Mutating a minibinder against a CheW-like domain

Our target is a bacterial CheW-like domain-containing protein: MAETKFVIFKIDSERYGLPINRVERILENQNPTRIPRTPKLVMGVFELRGETLAAVDLRARLDFEPDSAPGNYIVINGSFGRAALRVDGVDGIESFADAEIDESPAMLKSSDDAFFNAIGRKNDRLTVLLDADYLLPEAVAKSVQKVSKVAA

Our starting minibinder is: SEEEELNEDADSDNAWLALFEAAMDIIDDELDERGLDVYRRTYEVSGDNELTADVELPNGDTVTFVVTLREYDPETGTVTVDWEVTYER

The predicted pose of the binder on its target:
Amino acid sequence: MAETKFVIFKIDSERYGLPINRVERILENQNPTRIPRTPKLVMGVFELRGETLAAVDLRARLDFEPDSAPGNYIVINGSFGRAALRVDGVDGIESFADAEIDESPAMLKSSDDAFFNAIGRKNDRLTVLLDADYLLPEAVAKSVQKVSKVAA
Amino acid sequence: SEEEELNEDADSDNAWLALFEAAMDIIDDELDERGLDVYRRTYEVSGDNELTADVELPNGDTVTFVVTLREYDPETGTVTVDWEVTYER
């Protein structure tokens, strides 16, 4: 099988990957406009090419301490539409062969917070490979869907 | 081997990222020049130094970009690319 490319990013010193076919853009840091009565993970919204886009706090999603340092946004697509994930930084794009990916059976059967599919194992480093469709909790995904509607 | 010890993998990862970022800019500029909105874009690796981007428009039409890396300057992080675009109706 062909190798899959992943966009590699960091939160603190931890490595994460998203499949390249789920990533639409990488953006420099910017300050979203806060929207009242949205889930805590929704930091606000900003505009990208005339479309309103929800900014989602991936540090908080993954239970990391808050950090206001500059970072990047990774714009992903999924069943929820599109969302901009705030991350600490983007490190590159890496390939993982099937033999380098360790899928977790528990993740395949989990219901509530199953947000990663696998661990990529390469060069004595581990990378948590995330599932874009399950990364956002249901309430957040619904909020993102509402925000992603834009009058053309 | 020696390439891995000299951060060769890191240079390749950075070159791919730079190619991806160049592709984003090229696509935005081309579609902006034509006044076209994007419904969705999907990237795939289509060669050793090449990305293909399928851009779906709101009307369902597809615009395909093929972006090929020619040079990468690790000191500045800049790339030189060739690219082609195909408009399908």

Every structure and every change in binding here is computed, and none is measured at the bench.

Round 1. We begin with Arg41Trp, in the binder's first strand. The arginine rests against target Glu24, close to the like charges of target Arg25 and Arg49. Computed binding goes down sharply, and we keep the starting design. The variant has no reliable docked position, so we cannot read its contacts. A broad, rigid indole may simply be too bulky here.

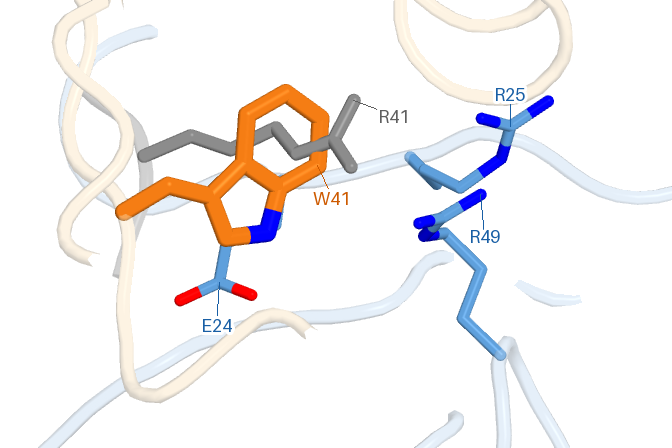
Arg41Trp beside target Glu24, Arg25 and Arg49, with the old side chain gray, the new one orange and the target's residues blue. Here and below, any dashes link polar atoms that lie close in one sampled model; the text goes by what most predictions agree on, which may be fewer bonds.

Round 2. Now we combine Phe20Gly, Met24Tyr and Leu51Ile. In the binder's first helix, Phe20 nestles among target Ile20, Val23, Ile26 and Ile93, and Met24 lies against target Arg25 and Ile26. Leu51, in the second strand, grazes target Ile20. Predicted affinity decreases greatly, and no convincing complex emerges. Stripping a ring from a hydrophobic patch is a plausible cause, but we cannot separate the three mutations.

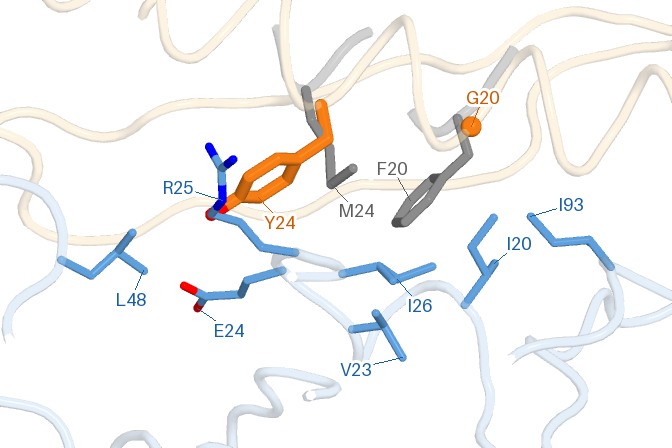
Met24Tyr and Phe20Gly, overlaid on the earlier design's pose, near target Ile20, Val23, Arg25, Ile26 and Ile93.

Round 3. Val38Ala trims a binder loop residue that only brushes target Arg82. The variant is predicted to bind more tightly and becomes the running best. The alanine lightly touches target Glu51 as well as Arg82. Such faint contacts explain little, though a smaller side chain may let the loop settle more comfortably.

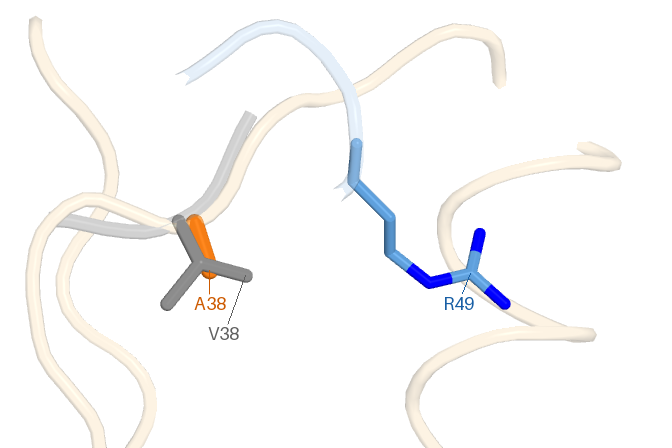
Val38Ala, shown with target Arg49.

Round 4. Next come Asp13Arg, Arg40His and Leu51Ile. Asp13, in the first helix, makes a backbone-to-backbone hydrogen bond with target Ile93 and leans on Ile93 and the similarly charged Glu94. Binder Arg40 skims target Glu24, Asn77, Gly78 and Arg82, while Leu51 grazes target Ile20. Computed binding goes down a long way. The new Arg13 lies against target Asp91, without the backbone bond, and His40 and Ile51 make no lasting contact. Binder Trp16 leaves target Lys5, although binder Asp25 gains a salt bridge to target Arg25. The helix may have shifted, but no single mutation can be blamed.

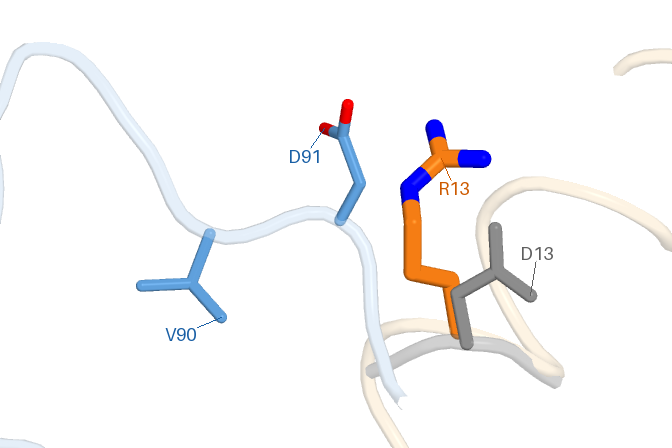
Asp13Arg near target Val90 and Asp91, with the old binder overlaid on the new pose.

Round 5. Leu6Ile changes a residue early in the first helix that has no consistent contact with the target. Predicted affinity decreases, so the leucine stays. Isoleucine makes no consistent contact either, leaving the interface no help as an explanation. Its branch near the backbone suits a helix less well, which might matter.

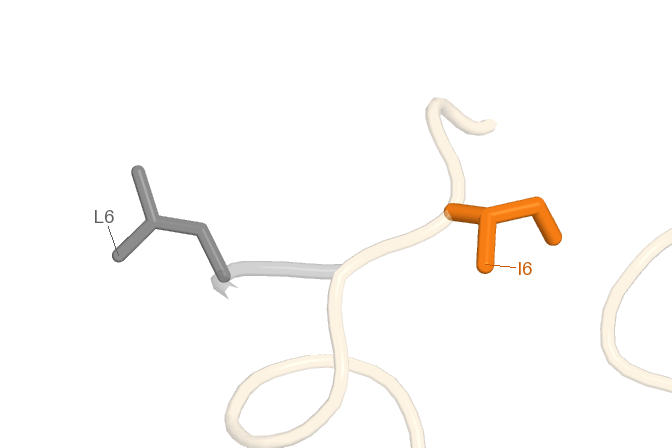
Leu6Ile, with the old binder overlaid on the new pose and no target residue close enough to draw.

Round 6. We return to the loop with Ala38Tyr, where the alanine just reaches target Glu51 and Arg82. This design is predicted to bind far more weakly. The tyrosine presses against target Glu24 and Arg82 and hydrogen-bonds to both, but binder Phe20 loses its contact with target Arg25. So new hydrogen bonds need not help. Since alanine also beats valine here, the likely lesson is that bulk at this position disturbs the fit elsewhere.

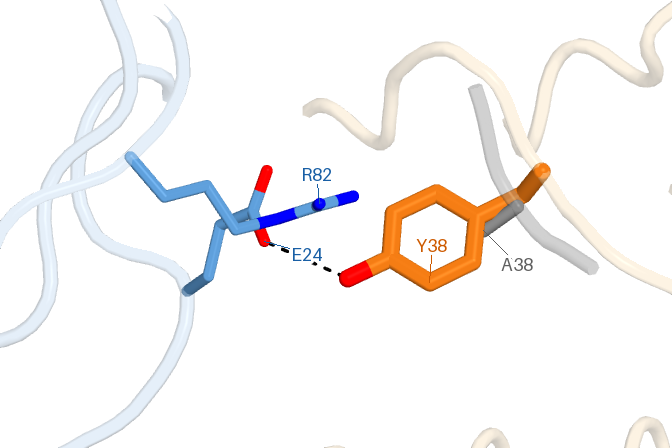
Ala38Tyr with target Glu24 and Arg82, the old binder overlaid on the new pose.

Round 7. Leu17Ala shortens a side chain in the first helix that covers target Val90, Gly92 and Ile93. Down goes computed binding, by a wide margin. Alanine still meets Gly92 and Ile93 but no longer reaches Val90. The backbone bond from binder Asp13 to target Ile93 disappears, as do the contacts of binder Trp16 with Ile93 and binder Phe20 with target Arg25. The leucine appears to seat this whole stretch of helix.

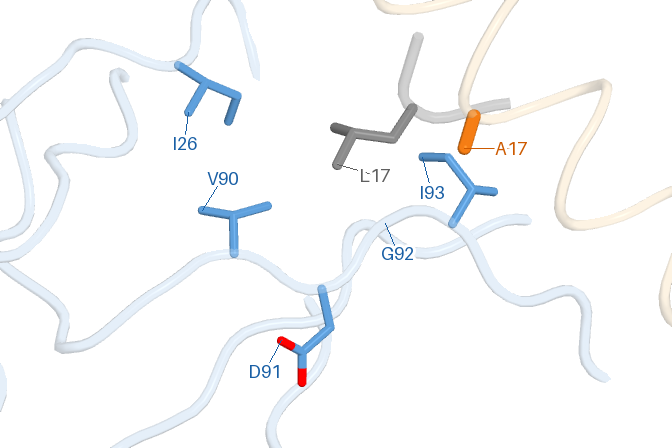
Leu17Ala among target Ile26, Val90, Asp91, Gly92 and Ile93.

Round 8. With Leu51Met, we change only the second-strand residue that grazes target Ile20. Predicted affinity decreases steeply. Methionine touches Ile20 just as lightly, yet binder Met24 comes away from target Ile26. The effect looks indirect: leucine's particular shape may support the binder's own core and hold the helix in position.

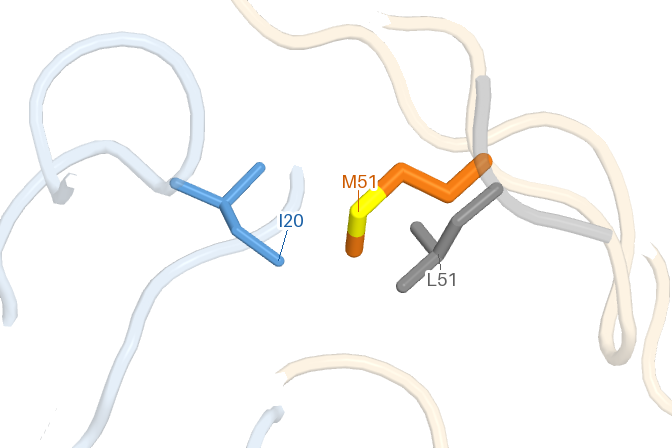
Leu51Met beside target Ile20.

Round 9. Asp28Gln takes the charge off a residue in the first helix that forms salt bridges with target Arg25 and Arg49 and also sits against Arg49. The result is predicted to bind much more weakly, and its placement on the target is uncertain. Glutamine can hydrogen-bond, but it cannot offset two positive charges, so this site probably needs the carboxylate.

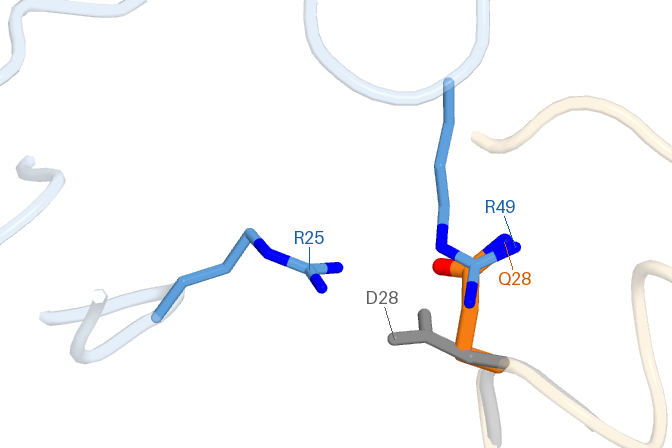
Asp28Gln near target Arg25 and Arg49, overlaid on the earlier design's pose.

Round 10. Here is Met24Tyr on its own, replacing the methionine that lies across target Arg25 and Ile26. Computed binding goes down heavily. Tyrosine contacts target Glu24 and Arg25 but gives up Ile26. Binder Asp28 loses its salt bridge to Arg25, and binder Arg40 ends up near the like charge of target Arg22. A stiff ring apparently cannot reach Ile26 as the flexible methionine does.

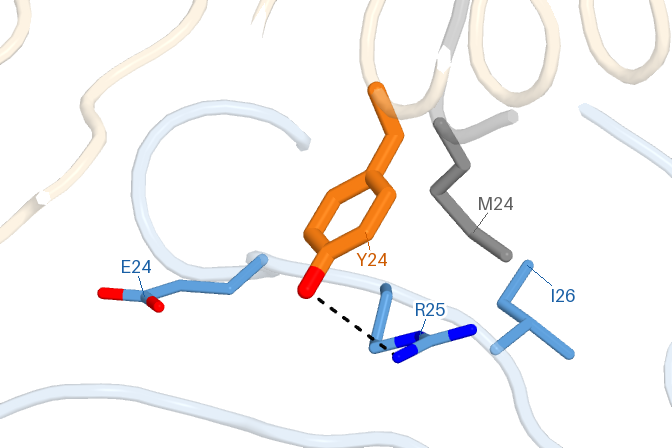
Met24Tyr with target Glu24, Arg25 and Ile26.

Round 11. Phe20Met exchanges one hydrophobic side chain for another. The binder's phenylalanine is surrounded by target Ile20, Val23, Arg25, Ile26 and Ile93. We see a large decrease in predicted affinity, with no dependable pose to inspect. Being hydrophobic is seemingly not enough, and the patch probably needs the breadth and rigidity of the ring.

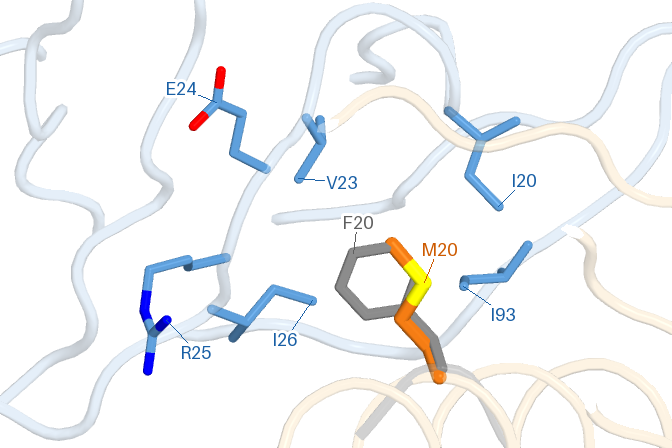
Phe20Met, overlaid on the earlier design's pose, among target Ile20, Val23, Arg25, Ile26 and Ile93.

Round 12. Leu51Gln puts a polar amide where the binder's leucine brushes target Ile20. This variant is predicted to bind far more weakly and finds no well-defined position on the target. That light contact hardly accounts for it. Together with the methionine result, it suggests that leucine's main job is packing within the binder.

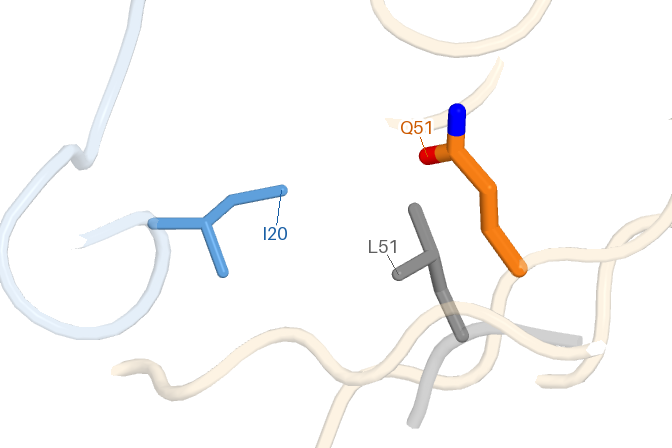
Leu51Gln beside target Ile20.

Round 13. Three mutations fall in the first strand: Arg40His, Tyr43Leu and Val45Ile. Arg40 skims target Glu24, Asn77, Gly78 and Arg82, Tyr43 rests on target Glu24, and Val45 meets target Lys5. Computed binding goes down drastically, and the docking becomes unreliable. The strand may fit the target less well once reshaped, but we cannot tell which mutation matters.

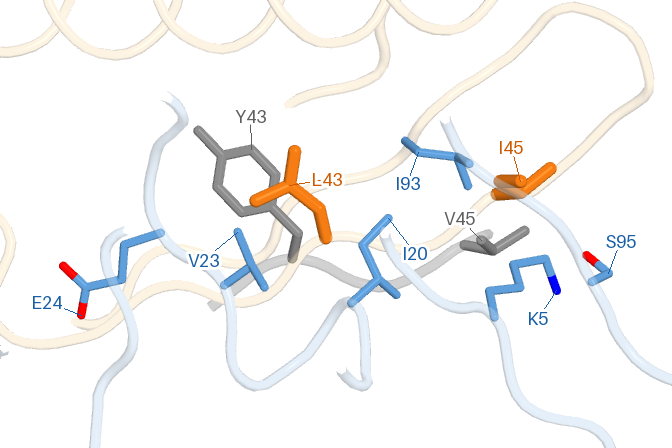
Tyr43Leu and Val45Ile near target Lys5, Ile20, Val23, Glu24 and Ile93.

Round 14. Glu21Lys reverses a charge in the first helix, at a residue that only just touches target Ile26. Predicted affinity increases, and this is now the running best. The lysine keeps that light touch and also brushes target Glu28. No salt bridge appears, but a positive charge is plausibly a better neighbor for that glutamate than a negative one.

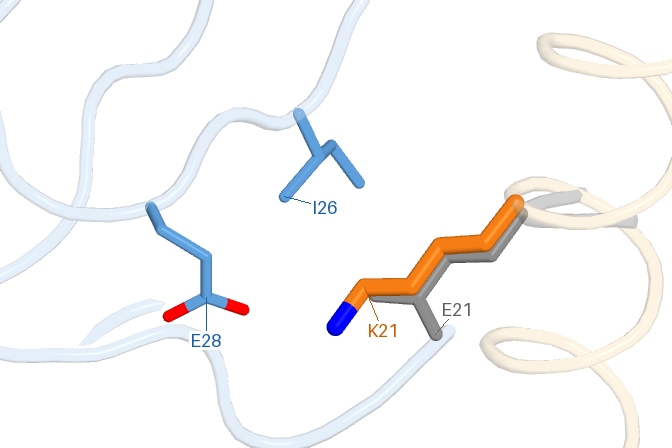
Glu21Lys with target Ile26 and Glu28.

Round 15. Back in the first strand, we try Tyr39Arg, Arg41Lys and Tyr43Phe. Tyr39 has a backbone hydrogen bond to target Arg82. Arg41 has one to target Glu24 and rests against it, near target Arg25, and Tyr43 contacts target Ile20 and Glu24. Computed binding is essentially unchanged, so the running best stands. Both backbone bonds survive, Lys41 adds one to target Asn77, and Phe43 makes only glancing contacts. Binder Ala38 gains a backbone bond to Arg82, binder Asp28 loses one to target Arg49, and binder Phe20 trades target Arg25 for Val7. Gains and losses may roughly cancel.

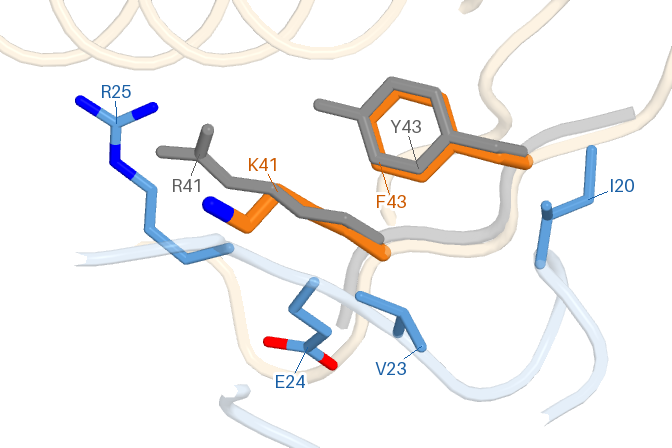
Arg41Lys and Tyr43Phe with target Ile20, Val23, Glu24 and Arg25.

Round 16. We combine Asp13Asn, Arg41Ile and Pro58Lys. Asp13 holds its backbone bond to target Ile93 but sits against the like charge of target Glu94. Arg41 bonds to target Glu24 near the like charge of target Arg25, and Pro58, in a loop, has no regular contact. The design is predicted to bind more tightly, and all three mutations join the running best. Asn13 and Ile41 keep the backbone bonds while shedding those repulsions, and Lys58 forms a salt bridge with target Glu51, though binder Asp28 loses a backbone bond to target Arg49. Better charge matching is a reasonable explanation, but the credit belongs to the set.

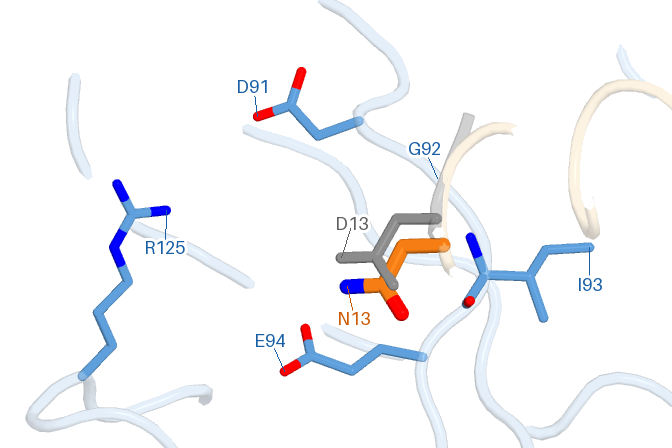
Asp13Asn near target Asp91, Gly92, Ile93, Glu94 and Arg125.

Round 17. Asp11Leu, Leu17Ala and Met24Gln all lie in the first helix. Asp11 has no lasting target contact, Leu17 covers target Val90, Gly92 and Ile93, and Met24 spans target Arg25 and Ile26. Predicted affinity decreases markedly. Leu11 finds no partner, Ala17 only grazes Gly92, and Gln24 keeps Arg25 but swaps packing against Ile26 for a hydrogen bond to its backbone. Binder Asn13 lets go of Ile93, and binder Asp9 loses its hydrogen bond to target Asn123. Leu17Ala was costly alone and could explain much of this, though the others may contribute.

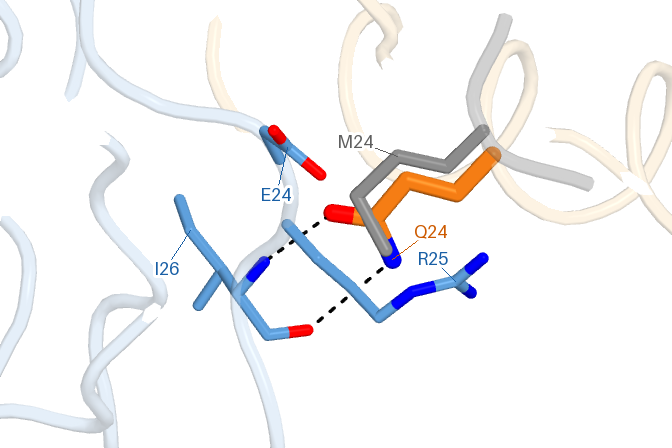
Met24Gln with target Glu24, Arg25 and Ile26.

Round 18. Met24Asp places an acid where the binder's methionine meets target Arg25 and Ile26. Computed binding goes down, and we keep the methionine. Aspartate does form a salt bridge with Arg25, but the Ile26 contact is gone. Binder Asp32 also loses its salt bridge to target Arg49, and binder Arg40 slips off target Asn77. Like tyrosine and glutamine, aspartate fails to pack against Ile26, and the new charge pair apparently cannot compensate.

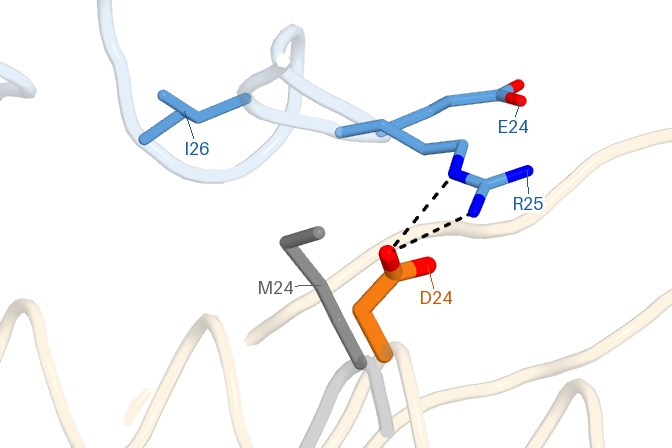
Met24Asp with target Glu24, Arg25 and Ile26.

The best design overall comes from round 16 and carries Asp13Asn, Glu21Lys, Val38Ala, Arg41Ile and Pro58Lys. It is predicted to bind far more tightly than the starting design, with a confidently modelled interface.

Its sequence is: SEEEELNEDADSNNAWLALFKAAMDIIDDELDERGLDAYRITYEVSGDNELTADVELKNGDTVTFVVTLREYDPETGTVTVDWEVTYER

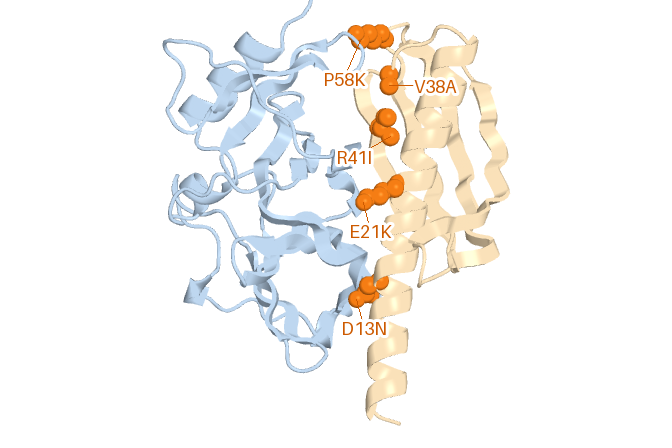
The whole final complex, with the target pale blue, the binder pale orange and the side chains that differ from the start as orange spheres.

So what does this target want? The predictions favor a helix with a well-fitted hydrophobic face: phenylalanine at binder position 20 for the patch around target Ile20, Val23, Ile26 and Ile93, leucine at 17 to reach target Val90, and methionine at 24 to cover target Ile26. They also favor an acid at 28 facing target Arg25 and Arg49. Binder Trp16, on target Lys5 and Ile93, and binder Asp32, paired with Arg49, extend this face, though neither is tested by mutation.

Around that center, the predictions favor matched charges, such as lysine at 21 near target Glu28. Supported only as a group are neutral residues at 13 and 41, which keep their backbone bonds to target Ile93 and Glu24, and lysine at 58 opposite target Glu51. Position 38 does best small, and the leucines at 6 and 51 are worth keeping despite their limited contact. The predictions argue against bulky rings at 24, 38 and 41, against shrinking the side chains at 17 and 20, and against trading hydrophobic packing for a new hydrogen bond or salt bridge.